# Design review: a three-helix minibinder against an Lrp/AsnC family regulator

The target is an Lrp/AsnC family transcriptional regulator from Comamonadaceae, possibly one domain of the full protein. Proteins of this family are known as DNA-binding regulators of bacterial and archaeal genes.

Target sequence: MSAPALDLKDRRIIQALLENARVSFSQIGRCIGLSQPAVSERVRRLERLGVITGYGARVNNAALGLDVQVIIRVRTQFGHAPACLDLCARLPQVLDVYKVTGEDSFVLRCAFAGPGELDQVVTKFALYGLVTTSVVLAHAISRPPRLTRDAS

Starting minibinder sequence: SEEVRRQLIRLEMQQISLMDQIDEKQNAGDKAEVRRLKAEFRKISARYSALAPQMTQEEYEEVVREARRLSQ

Folding the sequences together gives this model.
């Protein structure tokens, strides 16, 4: 997103929504010196421009019975990366897929009900190459991107 | 390279089918059959990898899409 410049009030609106998407536009407006309709119009513009791509709830996986979160790295065999990606797309346990540089082809974030389900999924990925798993012990820091205006 | 492309599509379709069979036998608890099916999958992977240096990454992506489409 390089072309449209975001002014300071746009950035403050985005930051407020990144911290709490349920904050009222009236409350945002009081903080940044805009009326509620002016905040609403800016939010709609940010949505149309694709600066704001969506909204969602963050959910405690354990409350959904998803007790195990695992980072899976797959170094695919020569020529097998597309088939591995197709497998990722078909497995609901795979929440994120990152195609990465370096020795691995993909880094996956996955959630499972337990170790048995993890084993079944890892076994499938092992058919495509070398698999490394790291059980997530804690989501230690989770925070929105910082909206700093860097020089240059 | 069209013959190589056709071979890769056939191999990929076989692996899609084998993955479905592996899932079925895992759910049934048939560990011996799962082991056999995985060995077959790996034999096909070896044939696939032997052909892999002949194609670009974009061409492999098309092979996977076509094989999935033909397997539905």
């Amino acid at each position: 997103m390089s072309a449209p410049a975001l002014d300071l009030k746009d950035r403050r609106i985005i930051q407020a929504l990144l911290e709490n998407a349920r904050v009222s536009f009236s409350q945002i407006g009081r903080c940044i010196g805009l009326s509620q309709p002016a905040v609403s119009e800016r939010v709609r513009r940010l949505e149309r421009l694709g600066v704001i791509t969506g909204y969602g709830a963050r959910v405690n996986n354990a409350a959904l019975g998803l007790d195990v979160q695992v980072i899976i790295r797959v170094r695919t065999q020569f020529g097998h990366a597309p088939a591995c990606l197709d497998l990722c797309a078909r497995l609901p346990q795979v929440l994120d897929v990152y195609k990465v540089t370096g020795e691995d082809s993909f880094v996956l974030r996955c959630a499972f009900a337990g170790p048995g389900e993890l084993d079944q999924v890892v076994t499938k990925f092992a058919l495509y190459g070398l698999v490394t798993t790291s059980v997530v012990l804690a989501h230690a820091i989770s925070r929105p991107p910082r909206l700093t205006r860097d020089a240059s | 390279s069209e013959e190589v492309r056709r071979q890769l599509i056939r191999l990929e379709m076989q692996q899609i089918s084998l993955m479905d069979q592996i899932d079925e036998k895992q759910n049934a608890g048939d560990k011996a059959e799962v082991r056999r099916l995985k060995a077959e999958f790996r034999k096909i992977s070896a044939r696939y990898s032997a052909l892999a240096p002949q194609m670009t990454q974009e061409e492999y992506e098309e092979v996977v899409r076509e094989a999935r489409r033909l397997s539905q």

The complexes described here are models, and every verdict on binding was computed from them, not measured at the bench.

The starting binder was a bundle of three helices set against two target helices, one spanning H80 to R90 and the other Q120 to Y128, plus the loop at Q77, F78 and G79. On binder helix 1, M19 rested against K124, L127 and Y128, while D23 formed a salt bridge with K124. On helix 2, K38, F41 and R42 covered L127, and nearer its end Y48, S49, A52 and P53 met the F78 loop and H80. Helix 3 brought Y60, E61 and V64 to P82 and its neighbors, and R68 paired with D86 despite the nearby positive charge of R90.

## Round 1: F41N, Q57R, R68L

This round combined F41N on helix 2 with Q57R and R68L on helix 3. Predicted affinity was much lower, so the working design remained the starting binder. F41 had lain against L127 and Y128, Q57 had only grazed P82 and K99, and R68 had held its salt bridge with D86. The variant's placement was too uncertain to show what replaced these contacts. A likely factor is that N41 and L68 gave up an aromatic surface and a positive charge, but the changes were not separated.

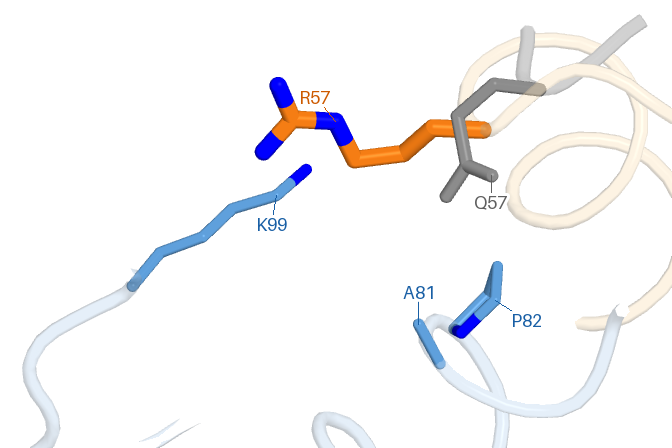
The binder's Q57R change is shown with the variant laid onto the earlier pose, the old side chain in gray, the new one in orange, and target residues A81, P82 and K99 in blue. These views use one predicted model apiece and draw its polar contacts as dashes; the text counts only contacts that most of the models share.

## Round 2: I22F, D23E, V64A

The next set was I22F and D23E on helix 1, with V64A on helix 3. It was predicted to be strongly harmful, and the starting binder was kept. I22 had made only slight contact with L127, D23 had bridged to K124, and V64 had filled space beside P82, A83 and D86. E23 kept the negative charge, so charge loss cannot explain the result. A64 offered less nonpolar surface, which may have mattered, though the model gave no reliable view of the new interface.

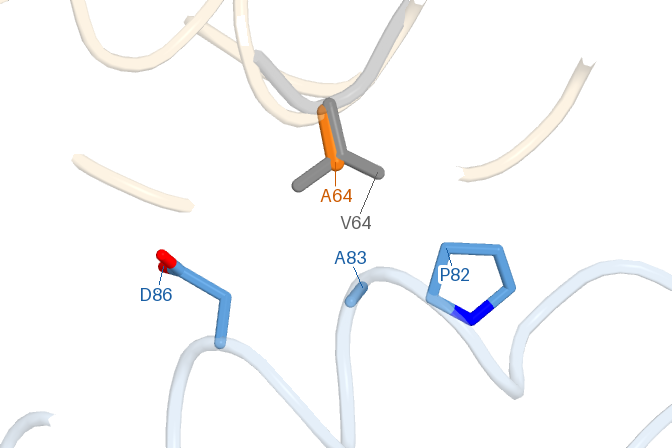
V64A on the binder is shown laid onto the earlier pose, near target residues P82, A83 and D86.

## Round 3: R42M

R42M was tested alone, in the middle of helix 2. It was inferior by the score, a plain loss rather than a large one, and the working design did not change. R42 had lain along L127 of the target. Methionine is also long and could in principle cover a leucine, so greasiness alone was evidently not enough here. The loss of arginine's positive charge may have contributed, but R42 had no recorded charge partner, and the variant's uncertain placement leaves the cause open.

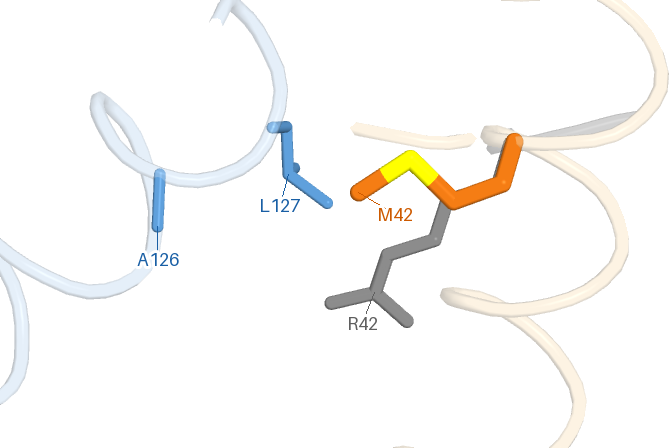
The binder's R42M change is shown beside target residues A126 and L127.

## Round 4: Q26R, K38Q, Y48F

Here Q26R on helix 1 joined K38Q and Y48F on helix 2. The calculation disfavored the set heavily, and the starting binder carried on. Q26 had lightly touched T123 and K124, K38 had covered T123 and L127, and Y48 had sat over G79 and H80. R26 put a positive charge near the target's K124, a plausible source of repulsion. F48 kept the aromatic ring but lost the hydroxyl. No dependable new contacts could be read, and the changes cannot be ranked against each other.

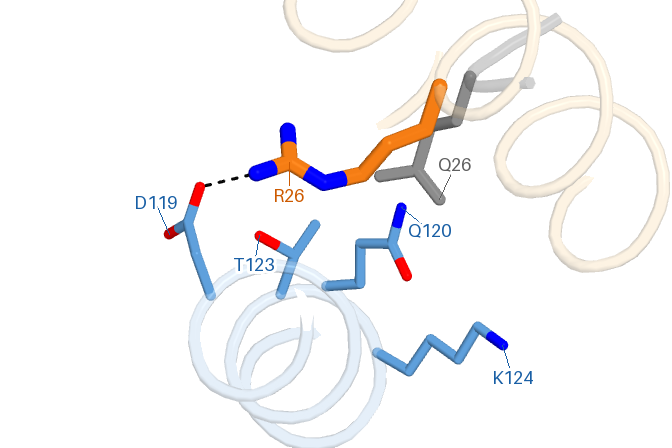
Q26R on the binder is shown near target residues D119, Q120, T123 and K124.

## Round 5: K38A

K38A was a single change on helix 2, at the spot where the lysine had lain over T123 and L127. Predicted affinity was far higher, and K38A became part of the working design. A38 itself only brushed L127, so the gain did not come from more contact at this position. Elsewhere, M19 reached L87, D23 lay closer along K124, and the backbone of Q26 hydrogen-bonded to Q120. The small side chain may have relieved crowding and let helix 1 settle against the target.

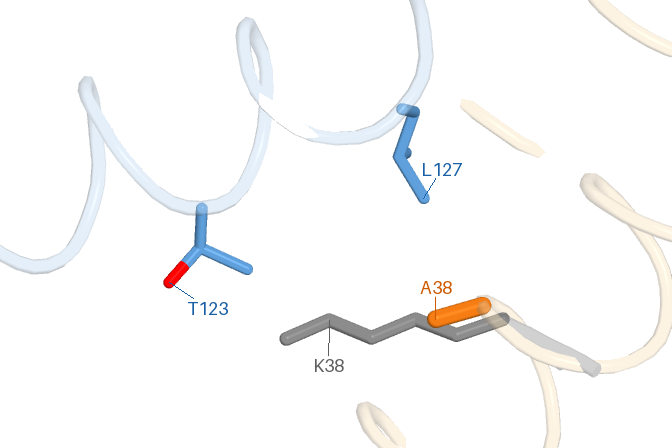
The binder's K38A change is shown with target residues T123 and L127.

## Round 6: R68Q

R68Q, again a lone change, replaced the arginine near the end of helix 3. It was predicted to be very harmful, and the working design kept R68. The arginine had bridged to D86 and rested against R90; Q68 made only faint contact with D86. Being uncharged, glutamine could not restore the salt bridge, which probably explains much of the loss. The model also lost the S49 hydrogen bond to H80 and V64's contact with D86, while a new hydrogen bond from Q26 to K124 did not make up the difference.

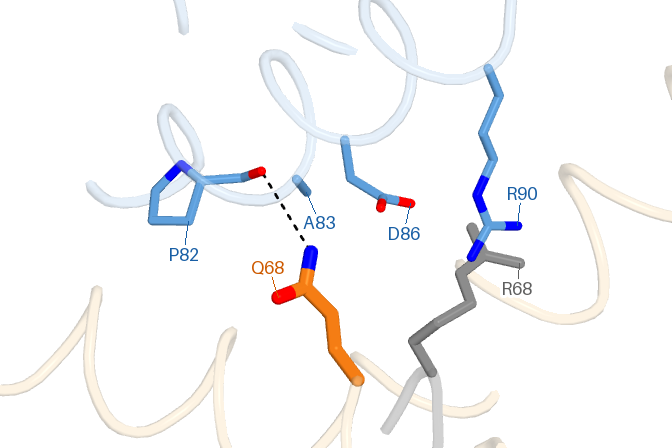
R68Q on the binder is shown among target residues P82, A83, D86 and R90.

## Round 7: Q26H, R42A, E61L

This trio placed Q26H on helix 1, R42A on helix 2 and E61L on helix 3. It was far inferior by the score, and the K38A design stood. Q26 had been well engaged with Q120, through hydrogen bonds from both its backbone and its side chain. R42 had covered L127, and E61 had sat against P82. A42 was much shorter than arginine, so lost coverage of L127 is one plausible contributor. The new pose was not trustworthy enough to assign blame.

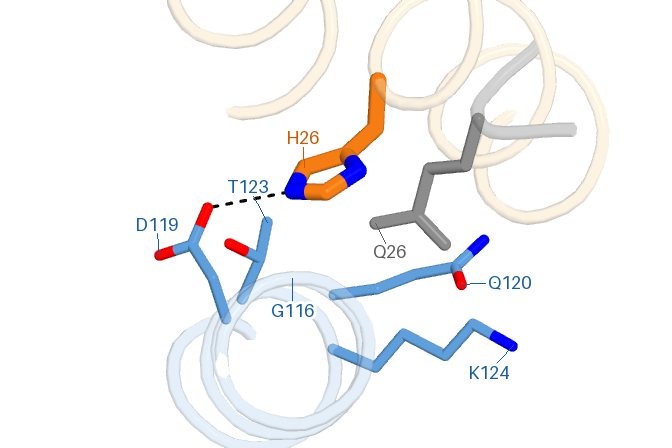
The binder's Q26H change is shown near target residues G116, D119, Q120, T123 and K124.

## Round 8: D23Y, Q26S, V64L

Two helix 1 changes, D23Y and Q26S, came with V64L on helix 3. The outcome was a large predicted loss, so none was carried forward. D23 had bridged to K124, Q26 had hydrogen-bonded with Q120, and V64 had nestled against P82, A83 and D86. Y23 removed the negative charge facing K124, and S26 was too short to copy glutamine's reach; either could have hurt. L64 stayed nonpolar but was bulkier. The modelled placement was too doubtful to show which mattered.

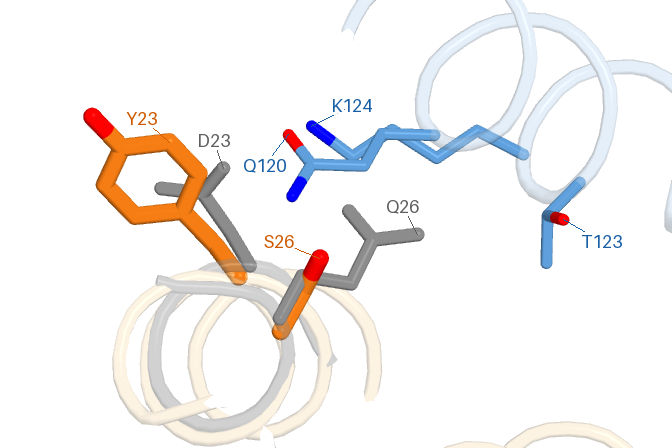
D23Y and Q26S on the binder are shown laid onto the earlier pose, with target residues Q120, T123 and K124.

## Round 9: M19V, F41Q, S49K

M19V on helix 1 was combined with F41Q and S49K on helix 2. Predicted affinity fell sharply, and the working design was left alone. M19 had spanned L87, K124 and Y128, F41 had lain against L127 and Y128, and S49 had hydrogen-bonded to H80. V19 was shorter and Q41 was polar, so the set probably weakened the nonpolar contact around L127 and Y128. That remains an inference, because the new interface could not be resolved with any confidence.

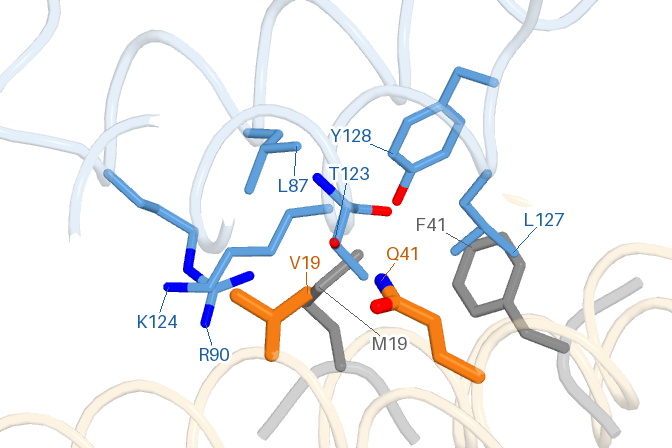
The binder's M19V and F41Q changes are shown near target residues L87, R90, T123, K124, L127 and Y128.

## Round 10: E12I, Y60F, R68P

This round tried E12I on helix 1 with Y60F and R68P on helix 3. The calculation strongly disfavored it, and the K38A design continued. This time the contacts were readable. F60 still covered G79 and P82 as the tyrosine had, I12 lost a slight touch on A83, and P68 lost both the D86 salt bridge and the contact with R90. E61 also left P82, and V64 left D86. Proline is a poor fit within a helix and carries no charge, so R68P is a likely culprit, though not an isolated one. M19 gained L127, and Y48 gained a hydrogen bond to the backbone of G79.

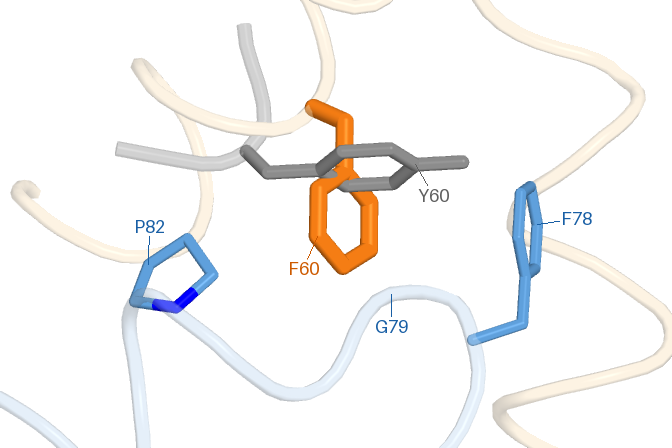
Y60F on the binder is shown beside target residues F78, G79 and P82.

## Round 11: D23S, N27D, Y60L

D23S and N27D on helix 1 were paired with Y60L on helix 3. The set was predicted to be helpful, a plain gain, and all the changes entered the working design. S23 exchanged the salt bridge with K124 for a hydrogen bond, and D27 kept only the light touch on Q120 that N27 had made. L60 held G79 but gave up P82. S45, itself unchanged, gained a hydrogen bond to H80. A slightly altered fit may account for the improvement, but the contacts do not show which change drove it.

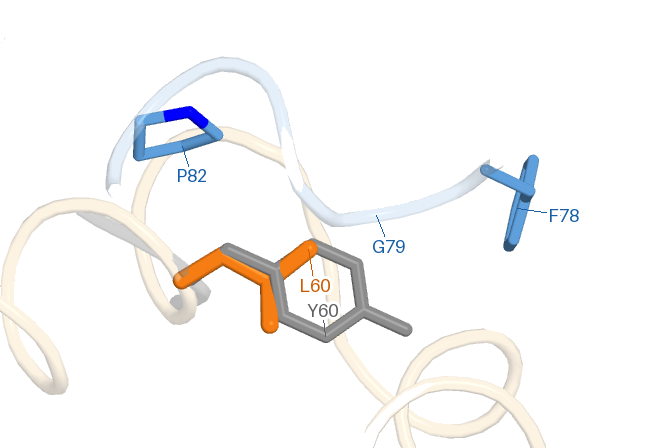
The binder's Y60L change is shown with target residues F78, G79 and P82.

## Round 12: I44V, P53R, Q57E

I44V and P53R on helix 2 were tested with Q57E on helix 3. Predicted affinity dropped by a large margin, and the round 11 design was retained. The binder shifted on the target. R53 lost the proline's contact with F78, E57 hydrogen-bonded to the backbone of G79, and V44, like I44, had no lasting target contact. E12, Q15 and Y48 picked up new hydrogen bonds, yet M19 lost L87, K124 and Y128. Losing that nonpolar anchor probably outweighed the polar gains.

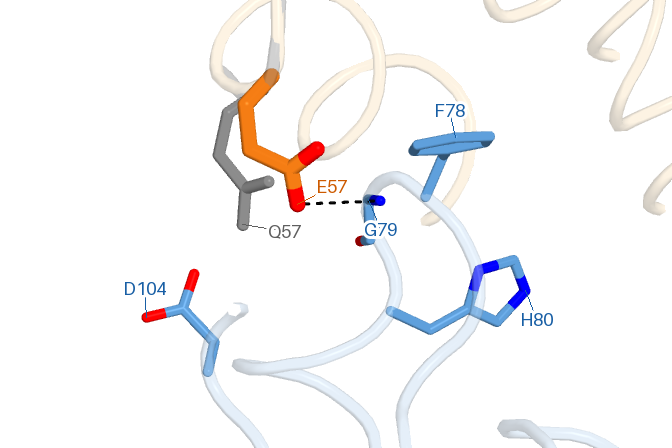
Q57E on the binder is shown with the old binder laid onto the new pose, near target residues F78, G79, H80 and D104.

## Round 13: S23A, V34M, S45D

S23A on helix 1 came with V34M and S45D on helix 2. The combination was predicted to be severely harmful, so the working design stayed put. S23 had hydrogen-bonded to K124, V34 had skimmed T123, and S45 had hydrogen-bonded to Q77 and H80, with a further bond to H80 from its backbone. A23 could not replace the serine's side-chain bond, a possible part of the loss. With no reliable placement for the variant, the effects of M34 and D45 stayed unknown.

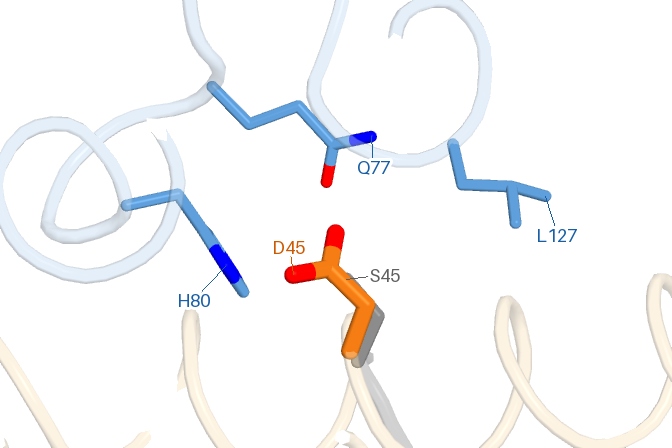
The binder's S45D change is shown laid onto the earlier pose, near target residues Q77, H80 and L127.

## Round 14: S45G, P53R, Q57E

S45G on helix 2 was joined by P53R and Q57E, the pair seen earlier alongside I44V. This version was superior by the score, a plain improvement, and it became the working design. G45 lost the serine's side-chain bonds but kept its backbone hydrogen bond to H80. R53 now lay against F78, and E57 formed a salt bridge with K99. That opposite-charge pairing is a reasonable source of benefit, but only in this pose: the same P53R and Q57E had accompanied a large loss in round 12.

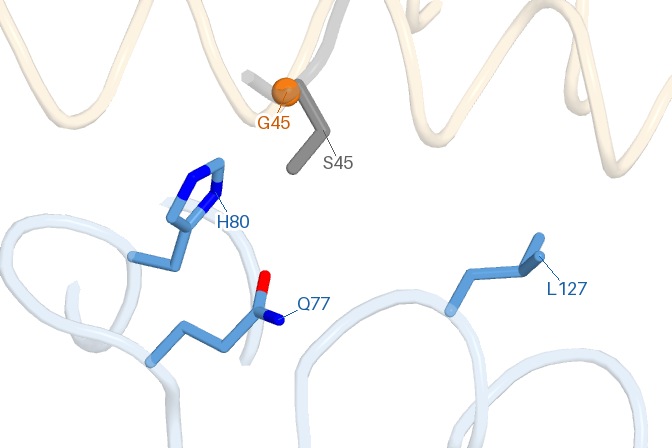
S45G on the binder is shown with target residues Q77, H80 and L127.

## Round 15: S23D, E40Q, M55F

S23D on helix 1 was tried with E40Q on helix 2 and M55F in the loop before helix 3. It was disfavored by a wide margin, and S23 was kept. D23 did regain a salt bridge with K124, but M19 lost L87, and the backbone hydrogen bonds from Q26 to Q120 and from G45 to H80 disappeared. Positions 40 and 55 had no steady target contact before or after. The restored charge pair evidently did not compensate for the poorer fit; what caused that fit to slip is unclear.

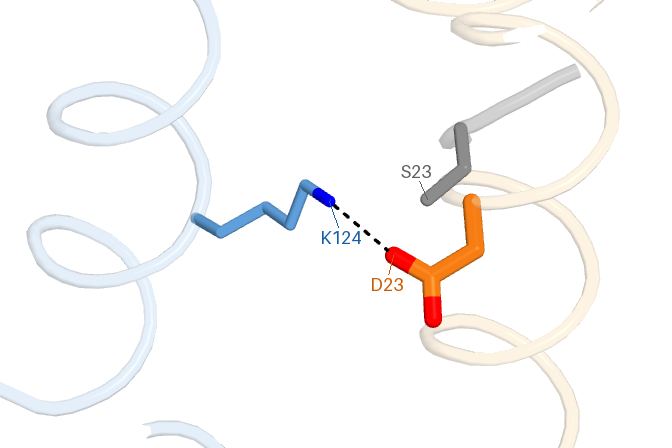
The binder's S23D change is shown beside target residue K124.

## Round 16: E12M, Y48D, E57K

The changes were E12M on helix 1, Y48D on helix 2 and E57K on helix 3. Predicted affinity was far lower, and the round 14 design stood. E12 had been close to the like-charged D86, so removing its charge might have been expected to help. Y48 had rested on H80, however, and E57 had bridged to K99. K57 would have set two positive charges near each other, a likely penalty, and D48 gave up the aromatic ring. The uncertain pose prevented a finer division.

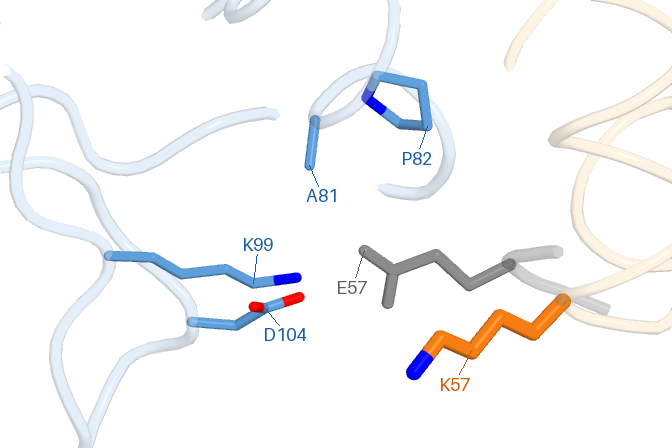
E57K on the binder is shown laid onto the earlier pose, near target residues A81, P82, K99 and D104.

## The final design

The best design overall was the one from round 14, predicted to bind far better than the starting binder. It carried D23S, N27D, K38A, S45G, P53R, Q57E and Y60L, and its modelled interface was confident.

Final minibinder sequence: SEEVRRQLIRLEMQQISLMDQISEKQDAGDKAEVRRLAAEFRKIGARYSALARQMTEEELEEVVREARRLSQ

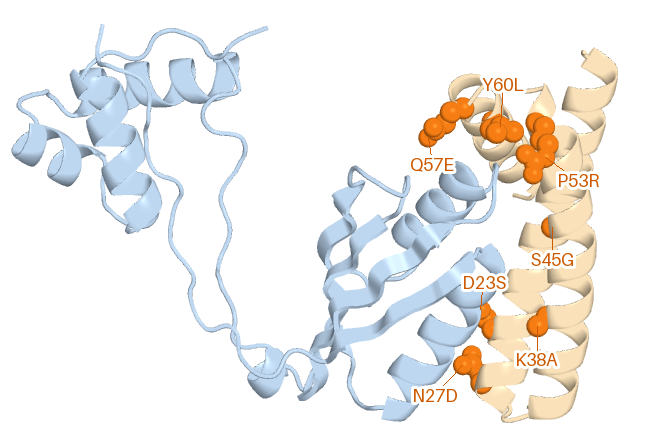
The whole final complex is shown with the target in pale blue, the binder in pale orange, and the side chains that differ from the start as orange spheres.

## What this target wants from a binder

The clearest lessons come from changes tested alone. The predictions favor a small side chain at binder position 38, facing T123 and L127, where alanine was far better than lysine. They favor arginine at 68, where it can pair with D86; glutamine was much worse, and sets containing leucine or proline there also failed. They favor arginine over methionine at 42, beside L127.

Other preferences are less certain because changes came together. The nonpolar patch of L87, L127 and Y128 appears to want M19 and an aromatic F41, and no set that altered either was favored. Q26 suits Q120, and V64 suits the surface around P82 and A83; every set replacing them lost. At 23, serine was part of a favored set, while sets that returned to aspartate or moved to alanine did poorly, so a salt bridge with K124 is no guarantee of success.

Near the loop, the predictions favor keeping Y48 and S49 by F78 and H80, and tolerate glycine at 45, whose backbone still reaches H80. Leucine at 60 is acceptable in the final setting. A negative side chain at 57 can pair with K99, but its value depends on the pose, as does that of R53.

What to avoid follows from this: losing the charge at 68, placing bulk at 38 without need, putting positive charge beside K99 or K124, and trading the M19 anchor for scattered hydrogen bonds. In these models, a new polar contact was worth having only when the rest of the interface stayed in place.